# A nanobody against a helical face of a HEPN domain protein

The nanobody covers a largely helical surface of a HEPN domain-containing protein from Betaproteobacteria. Proline, leucine and cysteine side chains form a nonpolar patch there, bordered by acidic residues and lysines.

Target sequence: MTDEAKFNRFSIALKDFEKAKAFLAEAKNQQYGGLIHEALVFSAIICYFRPFTHNEKDPNSAAAPKLELSDFAPLSPDELCIHEICKELRNKALAHAEIKHHPTRLDRETGLISSAIFSLVGRAPDLEGLSELICKFIKQCHNKRADYVHAVRAP

Starting nanobody: QVKLEESGGGLVQAGRSLRLSCAASEHDPNTKVMGWFRQAPGKERESVAVIAVSDGETSYADSVKGRFTISRDNAKKTLYLQMNSLKPEDTAVYYCAAVQYGYRISTSWGQGTQVTVSS

The two are predicted to dock like this:
């Protein structure tokens, strides 16, 4: 992967992490356990994990790699656990979304969102811990981009 | 509750290698992360290496990166730490840990195994 591609990958990840952080910040303004709170928490988890999934936005790039945890500073066991919980919840949501929907449960916008996040109560990660981890990754994305900035600047 | 038992510690000369093992008493689906920690005399316990149970993704302390390798044998329920190019500053009690998530994050610890690296 070229230095320009690395720079761009961290820039894309930065956008996803910033969106996840914003969703968590707004969730604090909502009633805990309410539909809007759970929708925002789930949206944050999806955005948080997107940098660690394969990027399909460039179909001509055979090696458009995801970010790996090794691209970042060492994680504590609790931080890695939070990461694994987010992965599990994202994967469950994807498996749930692939099940045929029943129109009587999905005739309303909030019904679909509720169904997607139905099992978050008691299973969501430590949200303060997730917010702190996201902030760490945002800072590191800025630092990592600086390592490759020469690849996108004119000499 | 997962019970953890470390083995493989001992006295070793600098530059040599040692392999630690940690046997888990049972398979626990709530265990998300396993890891190795160490505590030198007069210092706080620090993370050395951690591994995700789901896919084996790892994270290493900077002080051991490139020298230590964490691995897990799912069939034997055993966690390993291969320690190469050992230095006197690696001298510590090494602890195996399992990080579980049920309704909260909690950690199970082994009793520890002493590693002493002589000059």
């Amino acid at each position: 992967m070229t230095d320009e591609a690395k720079f761009n990958r961290f820039s894309i990840a930065l956008k996803d992490f910033e969106k996840a952080k914003a969703f968590l910040a707004e969730a604090k303004n909502q009633q805990y356990g309410g539909l809007i709170h759970e929708a925002l928490v789930f949206s944050a988890i999806i955005c948080y994990f997107r940098p660690f999934t394969h990027n399909e936005k460039d179909p001509n790039s055979a090696a458009a790699p995801k970010l790996e945890l090794s691209d970042f500073a060492p994680l504590s066991p609790d931080e890695l656990c939070i990461h694994e919980i987010c992965k599990e919840l994202r994967n469950k949501a994807l498996a749930h979304a692939e099940i045929k929907h029943h129109p009587t449960r999905l005739d309303r916008e909030t019904g679909l969102i509720s169904s997607a996040i139905f099992s978050l109560v008691g299973r969501a990660p430590d949200l303060e811990g997730l917010s702190e981890l996201i902030c760490k990754f945002i800072k590191q994305c800025h630092n990592k981009r600086a390592d490759y900035v020469h690849a996108v600047r004119a000499p | 509750q997962v019970k953890l038992e470390e083995s493989g510690g001992g006295l070793v000369q600098a530059g040599r290698s040692l392999r630690l093992s940690c046997a888990a008493s049972e398979h626990d689906p709530n265990t998300k992360v396993m890891g190795w920690f160490r505590q030198a005399p007069g210092k706080e316990r620090e993370s050395v290496a951690v591994i995700a149970v789901s896919d084996g993704e790892t994270s290493y302390a900077d002080s051991v990166k490139g020298r230590f390798t964490i691995s897990r044998d799912n069939a034997k329920k055993t966690l390993y730490l291969q320690m190469n190019s050992l230095k006197p500053e690696d001298t510590a009690v090494y602890y195996c840990a399992a990080v579980q998530y049920g309704y909260r994050i909690s950690t199970s610890w082994g009793q520890g195994t002493q590693v002493t690296v002589s000059s």

All structures and binding outcomes here come from computation, not measurement. Numbering runs sequentially along each chain, without an antibody scheme. Each round mutates the reference, meaning the best nanobody so far.

## CDR2 and CDR3 along the target helix

Round 1 pairs S59F in CDR2 with V99Y in CDR3, and the combination is predicted to be tolerated. Phe59 exchanges serine's hydrogen bond to the backbone of target Leu75 for packing against target Leu69 and Leu80, while binder Glu57 loses touch with Leu69. Tyr99 still meets target Pro77 but contacts Asp78 instead of Cys81. Gains and losses may cancel, and neither mutation is kept.

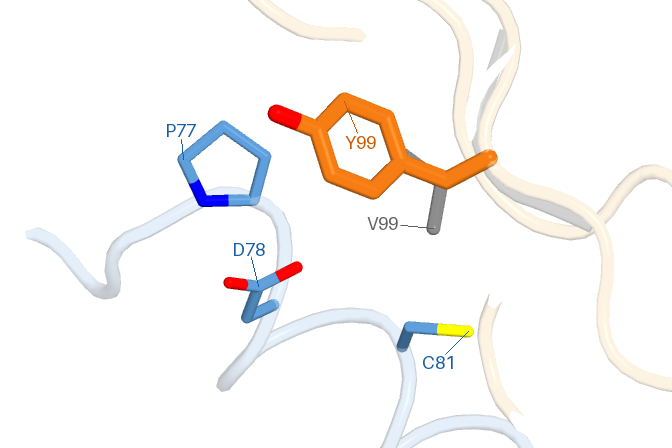
V99Y, with the old side chain gray, the new one orange, and target Pro77, Asp78 and Cys81 blue. The close-ups each come from a single predicted structure, whose polar contacts are dashed; a bond that most other predictions lack is treated as absent in the text.

In round 2, A52Q in CDR2 scores far below the reference. The small alanine rests against target Glu84, whereas the glutamine variant has no reliable binding pose. A long polar side chain may be hard to accommodate here without partners for its amide.

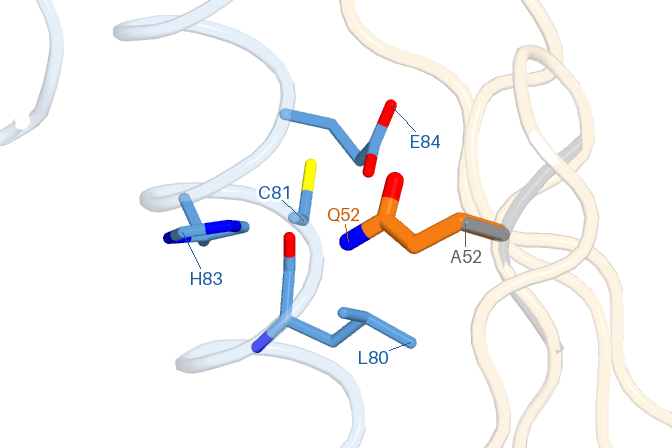
A52Q overlaid on the reference pose, with target Leu80, Cys81, His83 and Glu84.

Round 3 combines A52V and S59D, giving a much poorer predicted binder that cannot be placed with confidence. Valine's branching may crowd the spot where alanine meets target Glu84, and aspartate may be unable to replace serine's bond to the target Leu75 backbone. Either could be responsible.

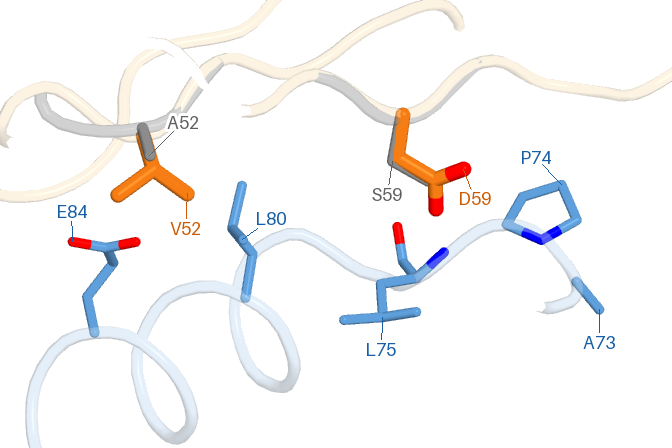
S59D and A52V overlaid on the reference pose, with target Ala73, Pro74, Leu75, Leu80 and Glu84.

Round 4 makes I105R in CDR3, which scores about level with the reference. Isoleucine's nonpolar contacts with target Cys81 and Ile82 give way to a salt bridge with Asp78, and binder Tyr101 gains a hydrogen bond to the backbone of target Asp126. Trading packing for polar bonds appears to be an even exchange, so the reference stands.

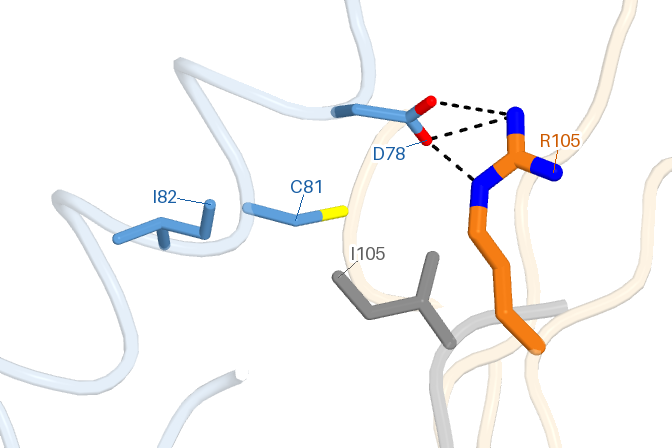
I105R beside target Asp78, Cys81 and Ile82.

## The CDR loops around the nonpolar patch

In round 5, V33T in CDR1 with G102W in CDR3 is expected to reduce affinity. Val33 lies against target Pro77, Leu80 and Cys81; threonine retains the last two contacts and hydrogen-bonds to the Pro77 backbone. Gly102 only grazes target Gly122, and tryptophan finds no lasting partner, although binder Tyr103 now reaches Gly122. The cost could come from a hydroxyl on a nonpolar patch or from losing glycine's flexibility.

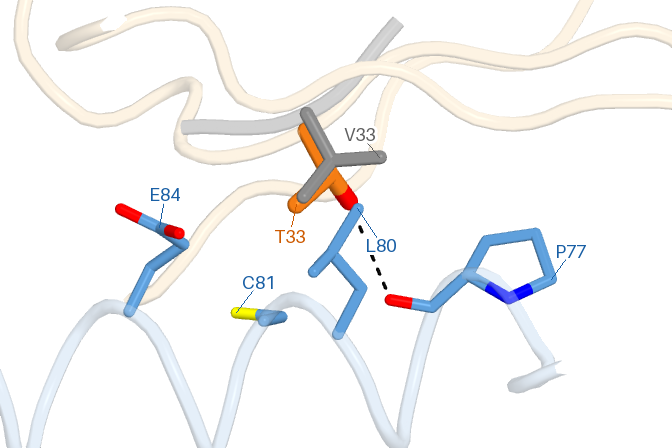
V33T with target Pro77, Leu80, Cys81 and Glu84.

Round 6 introduces I51W in CDR2 and Y101W in CDR3, a pair predicted to be damaging. Ile51 hardly reaches target Leu80, while Tyr101 leans on target Ile85 and hydrogen-bonds to the Ala124 backbone. The variant yields no dependable pose. Either tryptophan may be too bulky, but their effects cannot be separated.

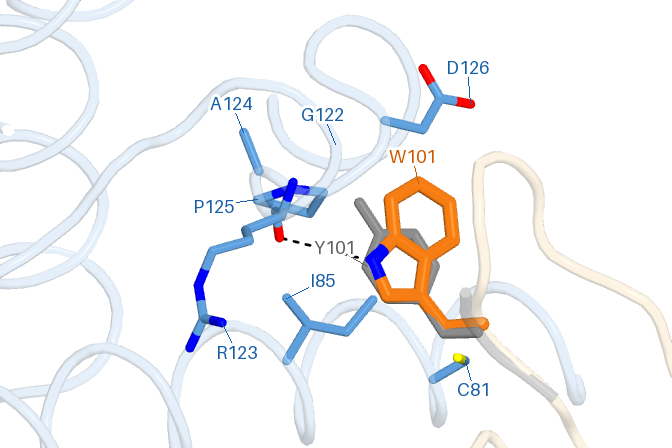
Y101W among target Cys81, Ile85 and the stretch from Gly122 to Asp126.

Round 7 joins A52F with I105R, and the result is a better predicted binder. Where alanine touches only target Glu84, Phe52 also reaches Leu69, Leu80 and His83. Arg105 forms its salt bridge with target Asp78 and this time retains contact with Cys81. The pose shifts: binder Phe37 gains target Leu80, and binder Lys32 and the Val53 backbone engage target Glu84. Binder Val33, Val50 and Glu57 release target Cys81, Pro77 and Leu69, respectively.

Because I105R alone changes little, phenylalanine probably drives the gain, though the two may cooperate. Its flat nonpolar ring seems to cover the leucines in a way that glutamine and valine cannot. Both mutations enter the reference.

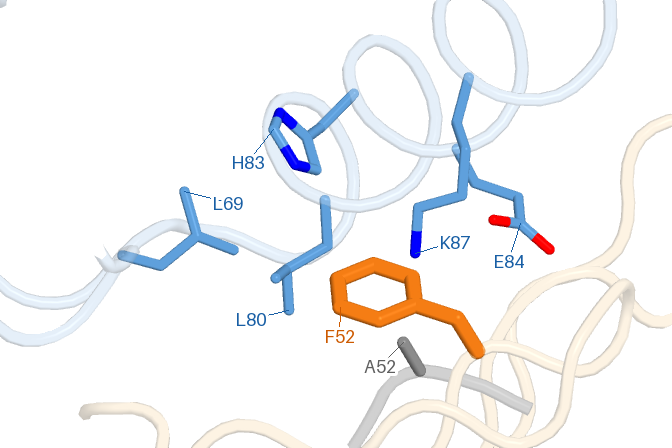
A52F with target Leu69, Leu80, His83, Glu84 and Lys87.

V33I, in round 8, is expected to reduce affinity sharply. Val33 sits against target Leu80, and with just one more carbon no convincing complex emerges. This suggests that CDR1 has little spare room over the patch.

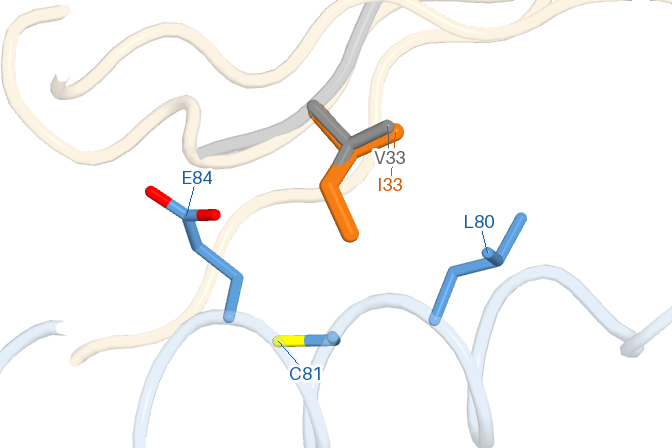
V33I near target Leu80, Cys81 and Glu84.

## CDR3 and the edge of the interface

Round 9 brings Q100R and Y103R into CDR3 and scores above the reference. Neither position holds a stable target contact before or after, and binder Arg105 loses its packing against target Asp78, so the contacts do not explain the gain. Longer-range attraction to the acidic surface is one possibility. Both arginines are carried forward.

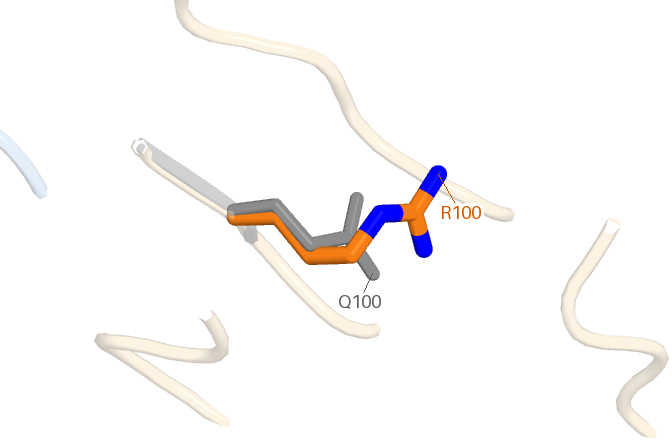
Q100R, with no target residue close enough to draw.

In round 10, V99L is predicted to be severely damaging. Leucine keeps valine's contacts with target Pro77 and Cys81 and adds Leu80. However, the binder's framework gives ground, with Phe37 leaving target Leu80 and Glu46 leaving target Pro74. Since tyrosine is tolerated here alongside S59F on the starting design, the likely problem is where leucine puts its bulk, more than size alone.

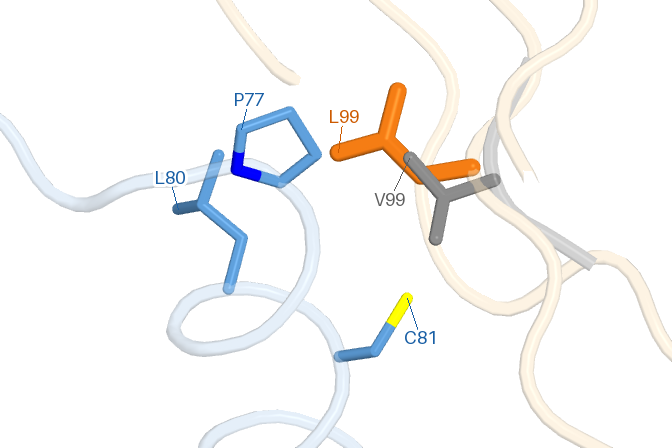
V99L beside target Pro77, Leu80 and Cys81.

## CDR2 around target Glu84

Round 11 tries V53K, which is predicted to be advantageous and joins the reference. Both valine and lysine hydrogen-bond to target Glu84 through their backbone, so the new side chain adds no direct contact. A close approach between the negative charges of binder Asp55 and target Glu84 disappears, which suggests a better local charge balance.

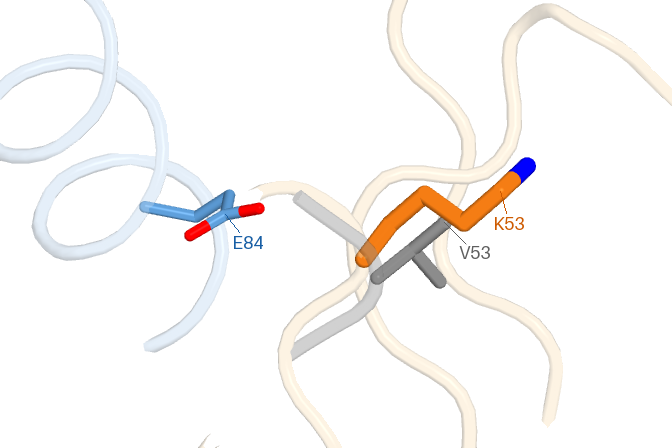
V53K with target Glu84.

Round 12 couples F52Y with S54A and scores far below the reference, leaving the binding pose uncertain. Tyrosine adds a hydroxyl to the ring that lies among target Leu69, Leu80, His83 and Glu84. Alanine removes the hydroxyl through which Ser54 bonds to target Glu84. Burying the one or losing the other could explain the drop.

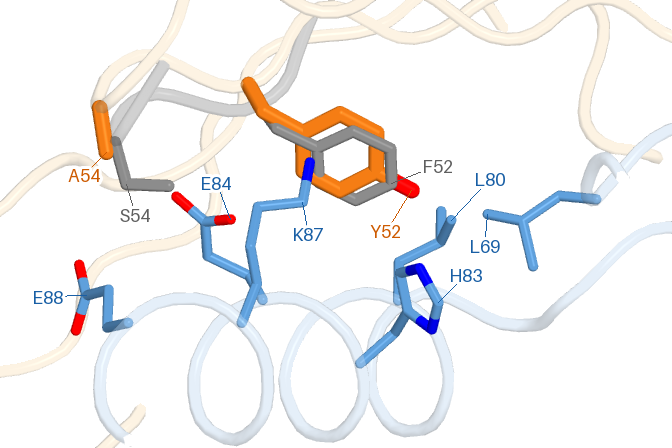
F52Y and S54A overlaid on the reference pose, with target Leu69, Leu80, His83, Glu84, Lys87 and Glu88.

With S54H, round 13 produces a much poorer predicted binder. Ser54 holds target Glu84 through both backbone and side chain while resting against Glu88. The histidine variant has no trustworthy pose, perhaps because its ring cannot reproduce those bonds in so small a space.

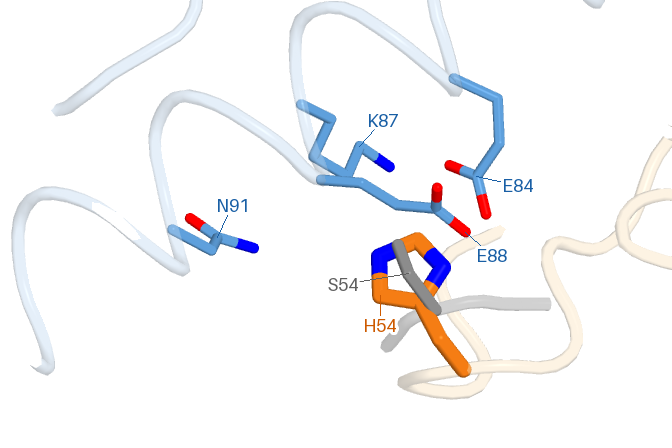
S54H overlaid on the reference pose, with target Glu84, Lys87, Glu88 and Asn91.

## Side chains over target Leu80 and Cys81

In round 14, V50L in CDR2 and Y101M in CDR3 are together expected to reduce affinity greatly. In the reference, Val50 meets target Leu80 and Tyr101 covers target Cys81 and Ile85. The variant cannot be positioned reliably, so crowding by leucine and loss of the aromatic ring both remain possible causes.

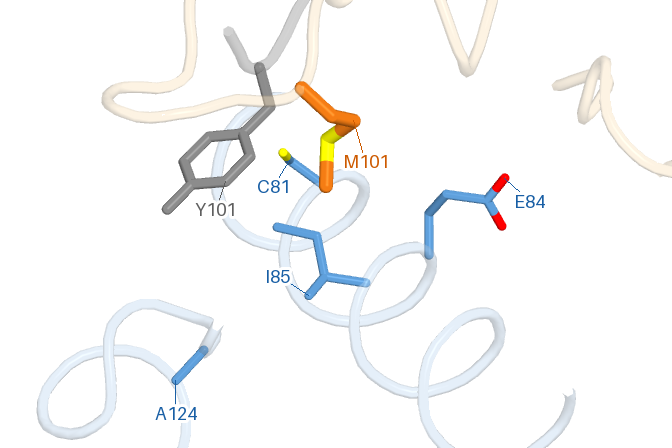
Y101M with target Cys81, Glu84, Ile85 and Ala124.

Round 15 makes V99G, which scores far below the reference. Glycine only brushes target Pro77 and Cys81, probably leaving a gap where valine packs. Binder Arg105 loses target Cys81, although binder Lys32 gains it, and binder Lys65 loses its salt bridge to target Glu68. Binder Asp55 and Glu57 also approach the like charges of target Glu84 and Glu68, respectively.

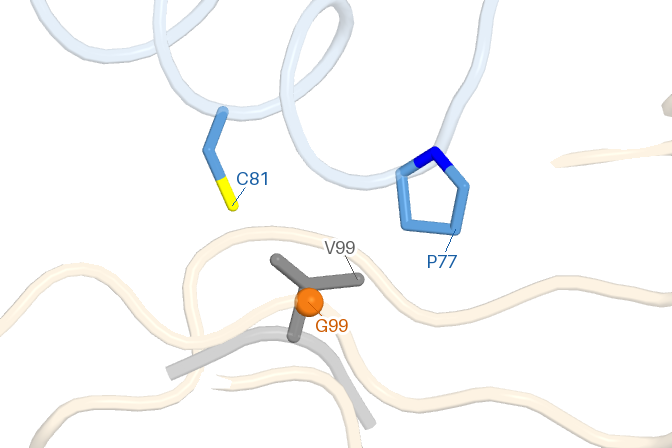
V99G beside target Pro77 and Cys81.

## The whole interface

The best design is the reference from round 11, carrying A52F, V53K, Q100R, Y103R and I105R. It is a far better predicted binder than the start, and its interface is modelled with confidence.

Final nanobody: QVKLEESGGGLVQAGRSLRLSCAASEHDPNTKVMGWFRQAPGKERESVAVIFKSDGETSYADSVKGRFTISRDNAKKTLYLQMNSLKPEDTAVYYCAAVRYGRRRSTSWGQGTQVTVSS

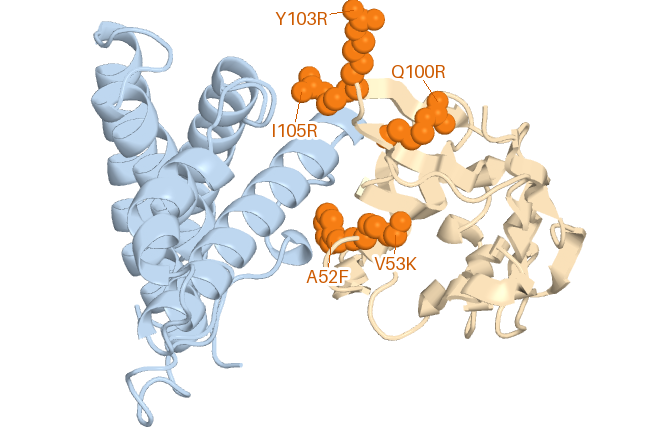
The final complex, with the target pale blue, the binder pale orange and side chains that differ from the start as orange spheres.

The predictions favor a close nonpolar fit over target Leu69, Pro77, Leu80 and Cys81. On the binder, that means phenylalanine at 52 and compact valines at 33 and 99, supported by Phe37, Val50 and Tyr101. Beside this core, they favor a small hydrogen-bonding serine at 54, facing target Glu84.

Around the rim, the modelled salt bridges join binder Lys32 to target Glu88, Lys65 to Glu68, and Arg105 to Asp78 and Asp126, while binder Asp55 and Glu57 pair with target lysines. Positive side chains at 53, and at 100 and 103 together, are favored even without new contacts.

The clearest changes to avoid in the binder are glutamine at 52, histidine at 54, isoleucine at 33, and leucine or glycine at 99. Over this patch, even one added carbon can be predicted to cost a great deal of affinity.